# Side-chain replacements in a minibinder against the U2 B'' RRM domain

The target is the RRM domain of human U2 small nuclear ribonucleoprotein B''.

Target sequence: YILFLNNLPEETNEMMLSMLFNQFPGFKEVRLVPGRHDIAFVEFENDGQAGAARDALQGFKITPSHAMKITYAKK

Starting binder sequence: DNAGMTLEQQRERAREEVRFARKTLRVNKRIFKRYLAKGTGTGEQIAWIKQILVRNKRRLREDQAHLAFLMRQ

Here is the predicted structure of the unmutated complex.
């Protein structure tokens, strides 16, 4: 059960994302893509937990100019 | 929102929520302190991390208040 994060500011790192997502039950890990600062994957134990986190953080403004976009990685 | 749960079941759930919120705050405080010690953070990164800590503290306070309410019943 993987979330896909988009529109991340250049200064984003895995530590910051871990701190943001570890407040949600079922958070397992986050991974940035080497060479791409603007995307990441977040894994949860089940789809209900992933959905709750997605709904809570959809459009969360990391900076005034960057609202995080969260989609489900599996179609 | 706790229809069908006993008061003791509600208390147990609330205690778990407090433990989880407290652990989250402690872990994130430790991560932040180590990050600051490295001296590599930008002002924007630090502001972002402080926002996360504020949210963690608020969640802990809310969960503690809910548990205290349940314990008075």
């Amino acid at each position: 059960y993987i979330l896909f994060l988009n529109n991340l500011p250049e200064e984003t790192n895995e530590m910051m994302l871990s701190m943001l997502f570890n407040q949600f039950p079922g958070f397992k890990e986050v991974r940035l893509v080497p060479g791409r600062h603007d995307i990441a994957f977040v894994e949860f134990e089940n789809d209900g937990q992933a959905g709750a986190a997605r709904d809570a953080l959809q459009g969360f403004k990391i900076t005034p100019s960057h609202a995080m976009k969260i989609t489900y990685a599996k179609k | 929102d706790n229809a069908g749960m006993t008061l003791e079941q509600q208390r147990e759930r609330a205690r778990e929520e407090v433990r989880f919120a407290r652990k989250t705050l402690r872990v994130n405080k430790r991560i932040f302190k180590r990050y600051l010690a490295k001296g590599t953070g930008t002002g924007e990164q630090i502001a972002w991390i402080k926002q996360i800590l504020v949210r963690n503290k608020r969640r802990l306070r809310e969960d503690q208040a809910h548990l205290a309410f349940l314990m008075r019943q």

Every structure and every change in binding described here is a computed prediction, and none has been measured.

## Step 1: W48Y

W48Y, in the binder's second helix, is expected to hurt. The tryptophan lies against target M16, L20 and I62, whereas the tyrosine variant cannot be placed reliably on the target. A hydroxyl may be unwelcome on so nonpolar a patch, but there is no dependable structure to check. The starting design remains the current lead.

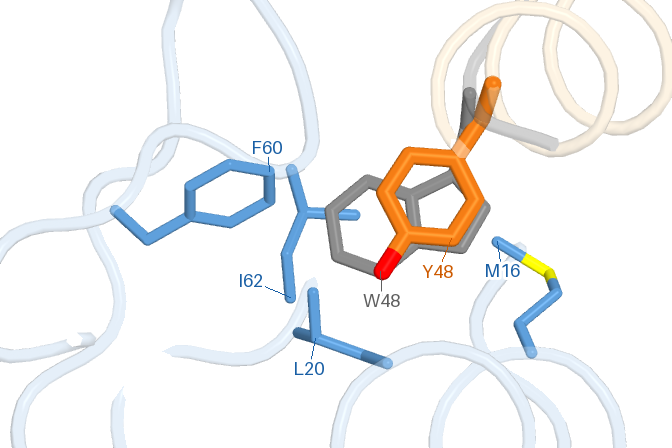
W48Y, with the old side chain in gray, the new one in orange, and target M16, L20, F60 and I62 in blue. Dashes in these pictures mark polar contacts in a single prediction; some don't hold up in repeat predictions, and the text doesn't count them.

## Step 2: E44Y, I49W and Q51W

Together, the helix 2 replacements E44Y, I49W and Q51W are expected to hurt, and they are dropped. Y44 spreads over target P9, E11, M16 and I62, where glutamate only grazed E11. W49 adds target M15 to the isoleucine's M16 and M19, and W51 settles against target F60. The added contacts do not explain the loss, though so much bulk may be hard to accommodate.

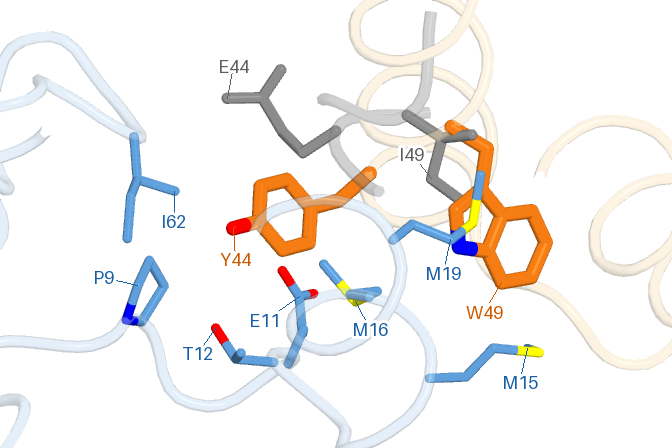
E44Y and I49W beside target P9, E11, M15, M16, M19 and I62.

## Step 3: F20Y, I52W and R55V

Combining F20Y, I52W and R55V is expected to hurt, so the current lead stands. In helix 1, F20 covers target Q23, F24 and P25, while Y20 keeps only Q23, hydrogen bonding to its backbone. W52 bonds to the backbone of target M19 and reaches F60, which the short V55 no longer touches. Binder N28 also loses its bond to the M19 backbone. No single replacement can be blamed.

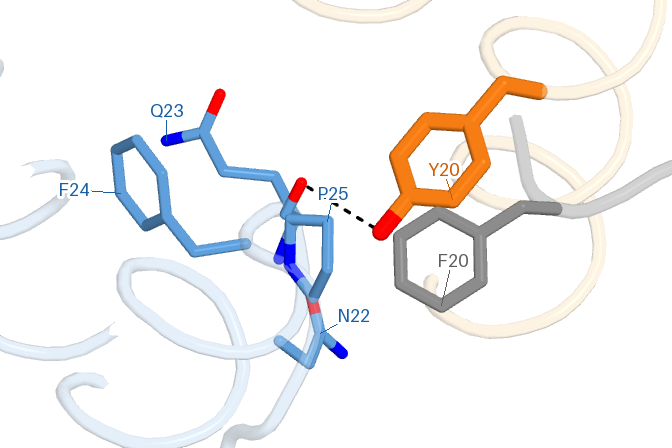
F20Y near target N22, Q23, F24 and P25.

## Step 4: W48F, I52M and R59T

W48F, I52M and R59T are expected to leave binding about the same and are not kept. F48 holds the tryptophan's partners and adds target F60, suggesting that a smaller ring can serve here. M52 trades target M19 for F60, and position 59 makes no lasting contact either way. Gains and losses may simply cancel.

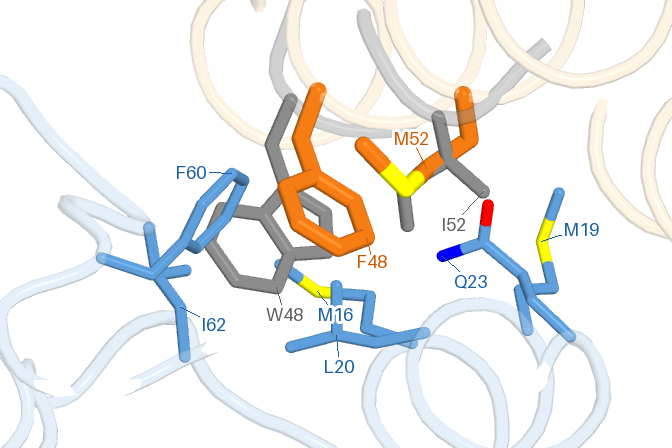
W48F and I52M among target M16, M19, L20, F60 and I62.

## Step 5: F20Y

On its own, F20Y is expected to make little difference, and phenylalanine stays. The ring still covers target Q23, F24 and P25, and a new hydrogen bond to the backbone of target N22 brings no evident benefit, perhaps because it only replaces a bond to water. This replacement alone therefore does not account for step 3.

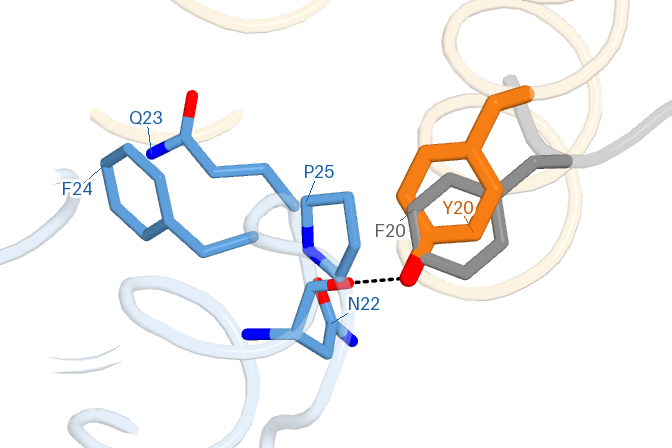
F20Y alongside target N22, Q23, F24 and P25.

## Step 6: I49G

I49G, in helix 2, is expected to help slightly, and this variant becomes the current lead. Isoleucine rests on target M16 and M19, while glycine merely brushes M15 and M19. Elsewhere, binder F32 now meets target M19, and binder Y35 and N56 hydrogen bond to target N13 and Q23, respectively. Glycine usually costs helix stability, but here the space it leaves may let the surrounding residues sit closer.

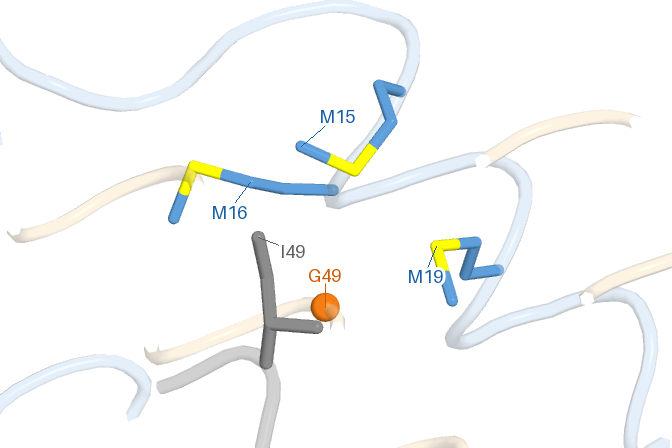
I49G facing target M15, M16 and M19.

## Step 7: Q45R, I52W and N56A

The set Q45R, I52W and N56A is expected to help and is carried forward. R45 keeps the glutamine's hydrogen bond to the backbone of target E11 but loses that to N13, and A56 gives up the bond to target Q23. Where I52 touched only target M19, W52 bonds to its backbone and also reaches L20 and F60. Helix 1 gains contacts with target S18 and N22. I52W was also in the unfavorable set of step 3, so its value may depend on its neighbors.

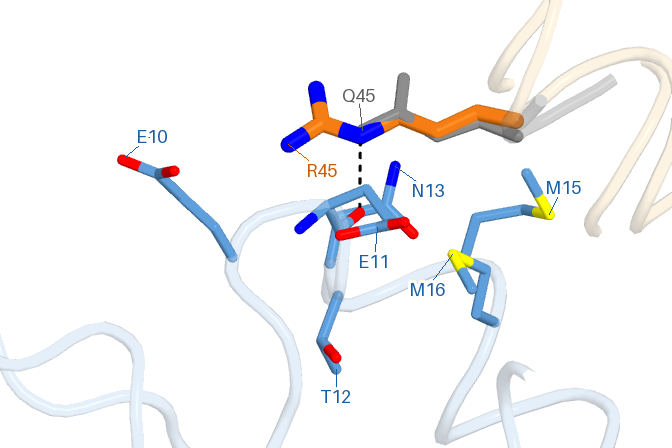
Q45R near target E11, T12, N13 and M16.

## Step 8: G41L, R45Q, W48F and W52I

G41L and W48F, made with the reversals R45Q and W52I, are expected to help, and all four enter the current lead. L41 gives the binder's loop a contact with target M15 that glycine lacked. F48 loses the tryptophan's hydrogen bond to the backbone of target I62 but lies against M16, F60 and I62. Q45 nestles against target E11, N13 and M16, while I52 retreats to target M19. Better nonpolar packing is a plausible cause, although the credit cannot be divided.

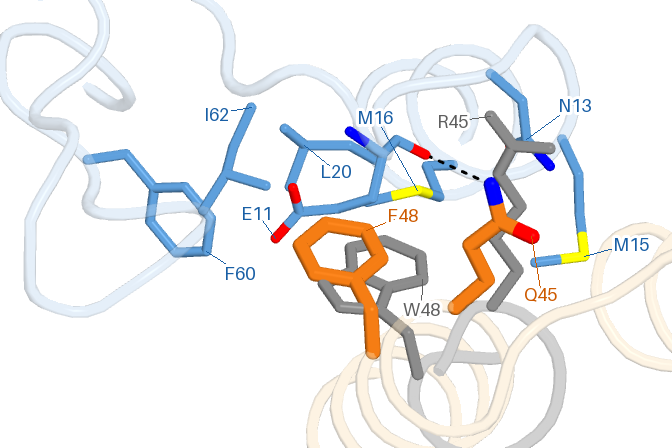
R45Q and W48F with target E11, N13, M16, F60 and I62.

## Step 9: F20M, I31N, F48W and R55W

F20M, I31N, F48W and R55W are expected to hurt badly, and none is retained. M20 holds only target P25, letting go of Q23 and F24. The polar N31 scarcely reaches target M15 and M19, which isoleucine covered. W48 exchanges target F60 and I62 for L20, and W55 finds no stable partner. The likely cost is nonpolar contact thinning in several places at once.

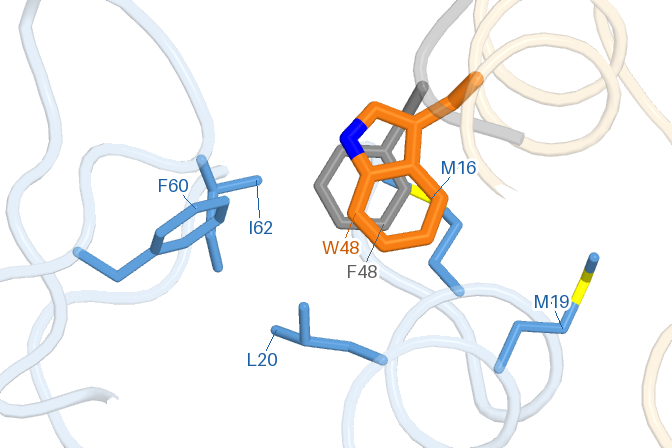
F48W among target M16, M19, L20, F60 and I62.

## Step 10: I31R, E44L and A56N

No appreciable change is expected from I31R, E44L and A56N, so the current lead holds. R31 leaves target M15 and M19 for S18. L44 replaces an acid close to target E11, removing a like-charge pairing, and N56 recovers its hydrogen bond to target Q23. These apparent gains may be offset by the lost methionine packing.

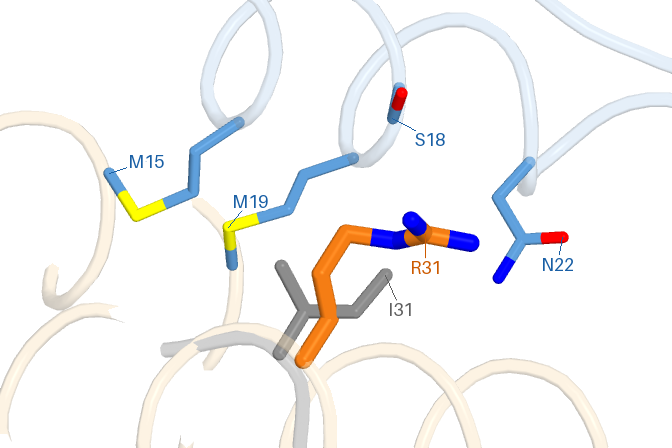
I31R beside target M15, S18, M19 and N22.

## Step 11: Y35R

The helix 1 replacement Y35R is expected to be neutral and is not adopted. Both side chains lean on target M15, so the aliphatic part of arginine can probably stand in for the ring.

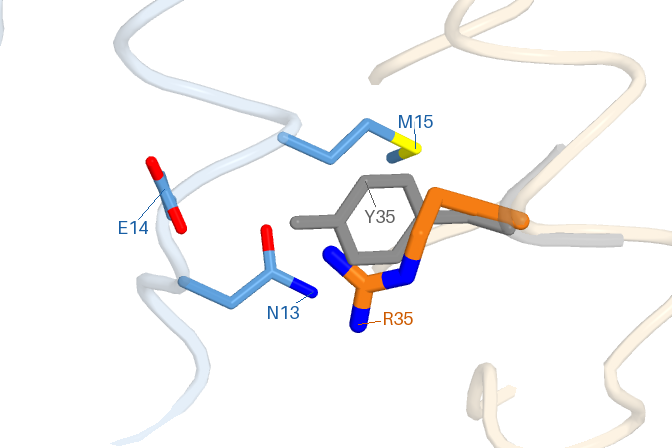
Y35R next to target N13, E14 and M15.

## Step 12: I31R, R55T and A56N

I31R, R55T and A56N are expected to help a little, and they pass into the current lead. This time R31 forms a salt bridge with target E14 while lying along M15 and S18. N56 again bonds to target Q23, and position 55 is marginal with either residue. Since step 10 shared I31R and A56N without benefit, the small gain may reflect how the arginine sits, or the differences at positions 44 and 55.

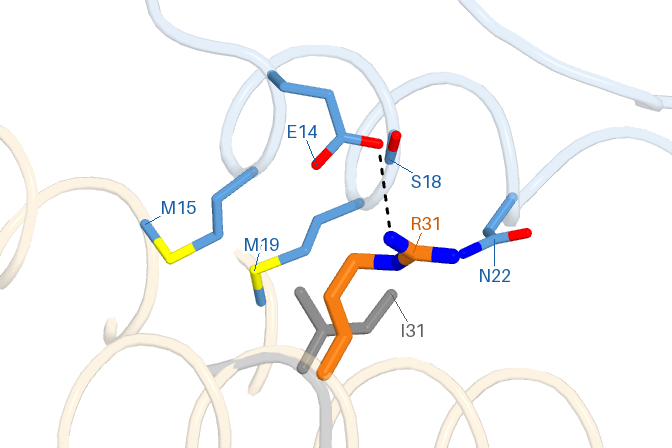
I31R with target E14, M15, S18, M19 and N22.

## Step 13: D1S

At the binder's N-terminus, D1S is expected to help, and it is kept. Neither aspartate nor serine has a persistent contact with the target, so the interface offers no explanation.

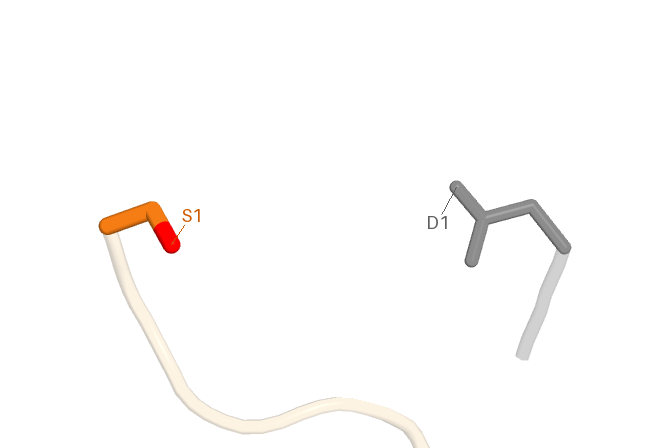
D1S, with the old binder laid onto the new pose and no target residue near enough to draw.

## Step 14: N28Q, F32W and F48L

Making N28Q, F32W and F48L together is expected to hurt severely, and the variant is set aside. In the current lead, N28 hydrogen bonds to target N22 and the M19 backbone, F32 covers target M15 and M19, and F48 sits against target M16, F60 and I62. The variant has no trustworthy bound arrangement, so which of these interactions fails is unknown.

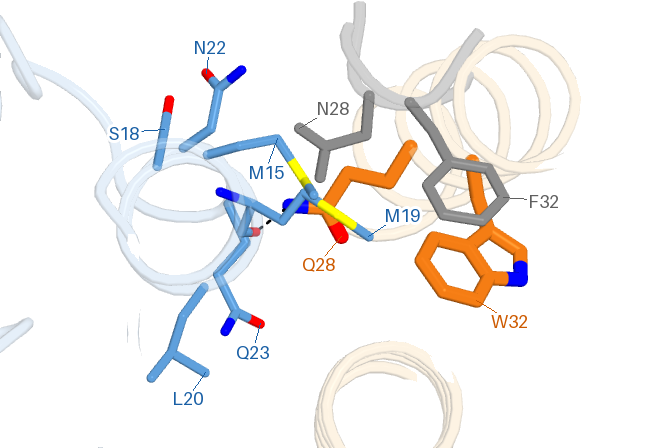
N28Q and F32W near target M15, S18, M19 and N22.

## Step 15: F32Y, L41H, G49I and L53Y

F32Y, L41H, G49I and L53Y are expected to hurt greatly, leaving the current lead in place. F32, L41 and L53 enclose target M15 and M19 between them, and their more polar replacements all disengage. The restored I49 does touch M19. Its bulk may hold its neighbors away, which would agree with steps 2 and 6, but that effect is not isolated here.

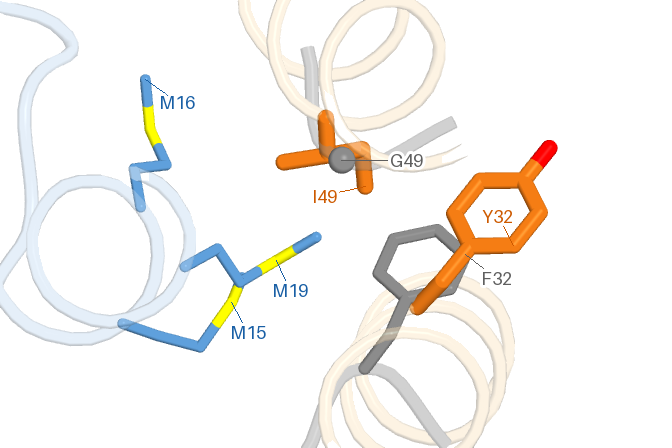
G49I and F32Y around target M15, M16 and M19.

## Step 16: F48I

F48I alone is expected to hurt a great deal and is rejected. Isoleucine keeps target M16 but loses F60 and I62. The disturbance spreads to helix 1, where F20 lifts off target Q23 and F24, and F32 off target M19. A flat ring at 48 apparently spans a patch that a short, branched side chain cannot, and may help seat the whole binder.

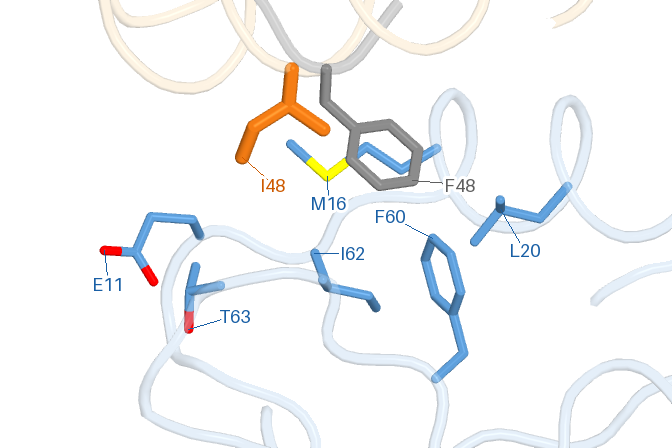
F48I among target M16, L20, F60 and I62.

## Step 17: T24L

With T24L in helix 1, binding is expected to stay much as it is, and threonine remains. Leucine keeps target Q23 and adds N22, but binder F20 slips off target F24, which may even out the exchange.

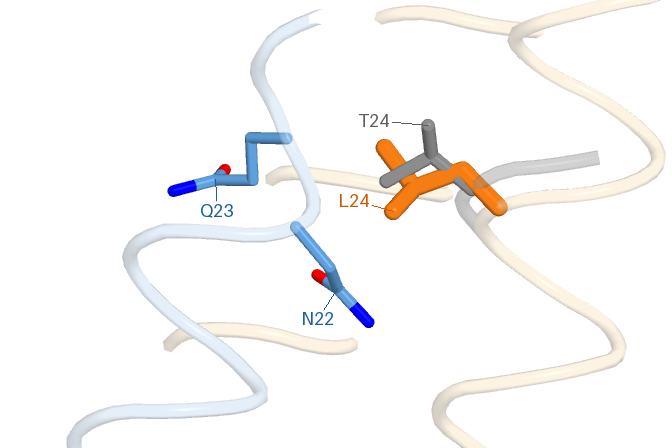
T24L beside target N22 and Q23.

## Step 18: F20H, T24V and F32L

The helix 1 set F20H, T24V and F32L is expected to hurt and is not taken up. V24 still meets target Q23, and L32 still meets target M15 and M19. H20 retains only target P25, as M20 did in step 9. That makes position 20 the natural suspect, though the other replacements may contribute.

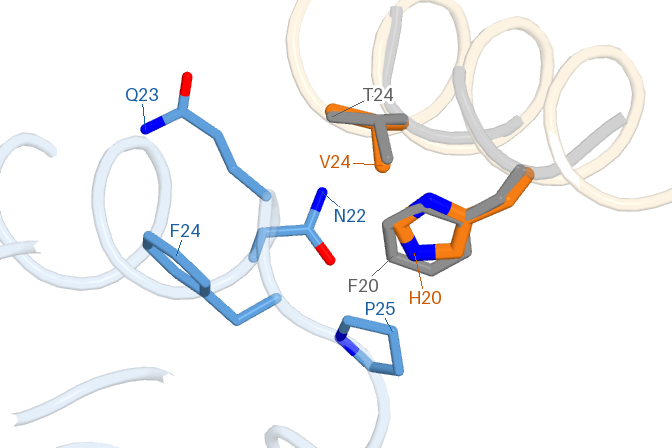
F20H and T24V with target N22, Q23, F24 and P25.

## The final design

The best design overall is the one from step 13, which is predicted to bind far better than the start. Its net replacements are D1S, I31R, G41L, W48F, I49G and R55T.

Final binder sequence: SNAGMTLEQQRERAREEVRFARKTLRVNKRRFKRYLAKGTLTGEQIAFGKQILVTNKRRLREDQAHLAFLMRQ

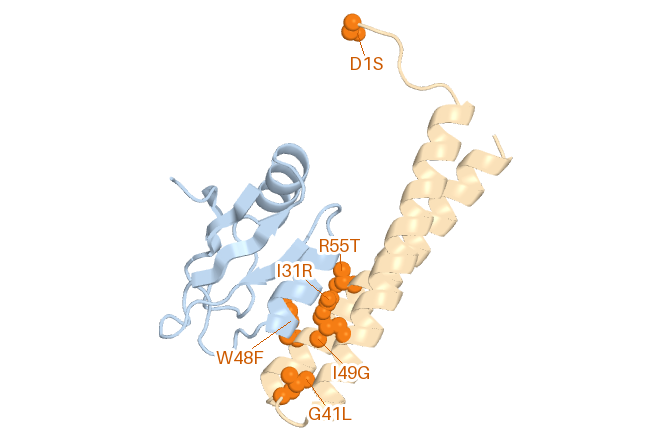
The whole final complex, with the target in pale blue, the binder in pale orange, and side chains that differ from the start as orange spheres.

## What this target wants from a binder

The predictions favor a nonpolar enclosure for target M15 and M19, built from binder F32, Y35, L41, I52 and L53, with glycine slightly preferred to isoleucine at 49. Arginine is tolerated beside target M15, at binder position 31 or 35. Position 48 does best with an aromatic ring across target M16, F60 and I62: phenylalanine serves in the best design, and tryptophan is workable. At position 20, phenylalanine or tyrosine can cover target Q23, F24 and P25.

Around this packing, the favored design places amides that hydrogen bond: N28 to target N22 and the M19 backbone, Q45 to the backbone of target E11, and the apparently more dispensable N56 to target Q23.

The predictions argue most directly against isoleucine or tyrosine at 48. Less certainly, because the replacements came in groups, they disfavor methionine or histidine at 20, a bulky residue at 49, and more polar rings at 32, 41 and 53. Extra contacts or hydrogen bonds do not by themselves improve predicted binding.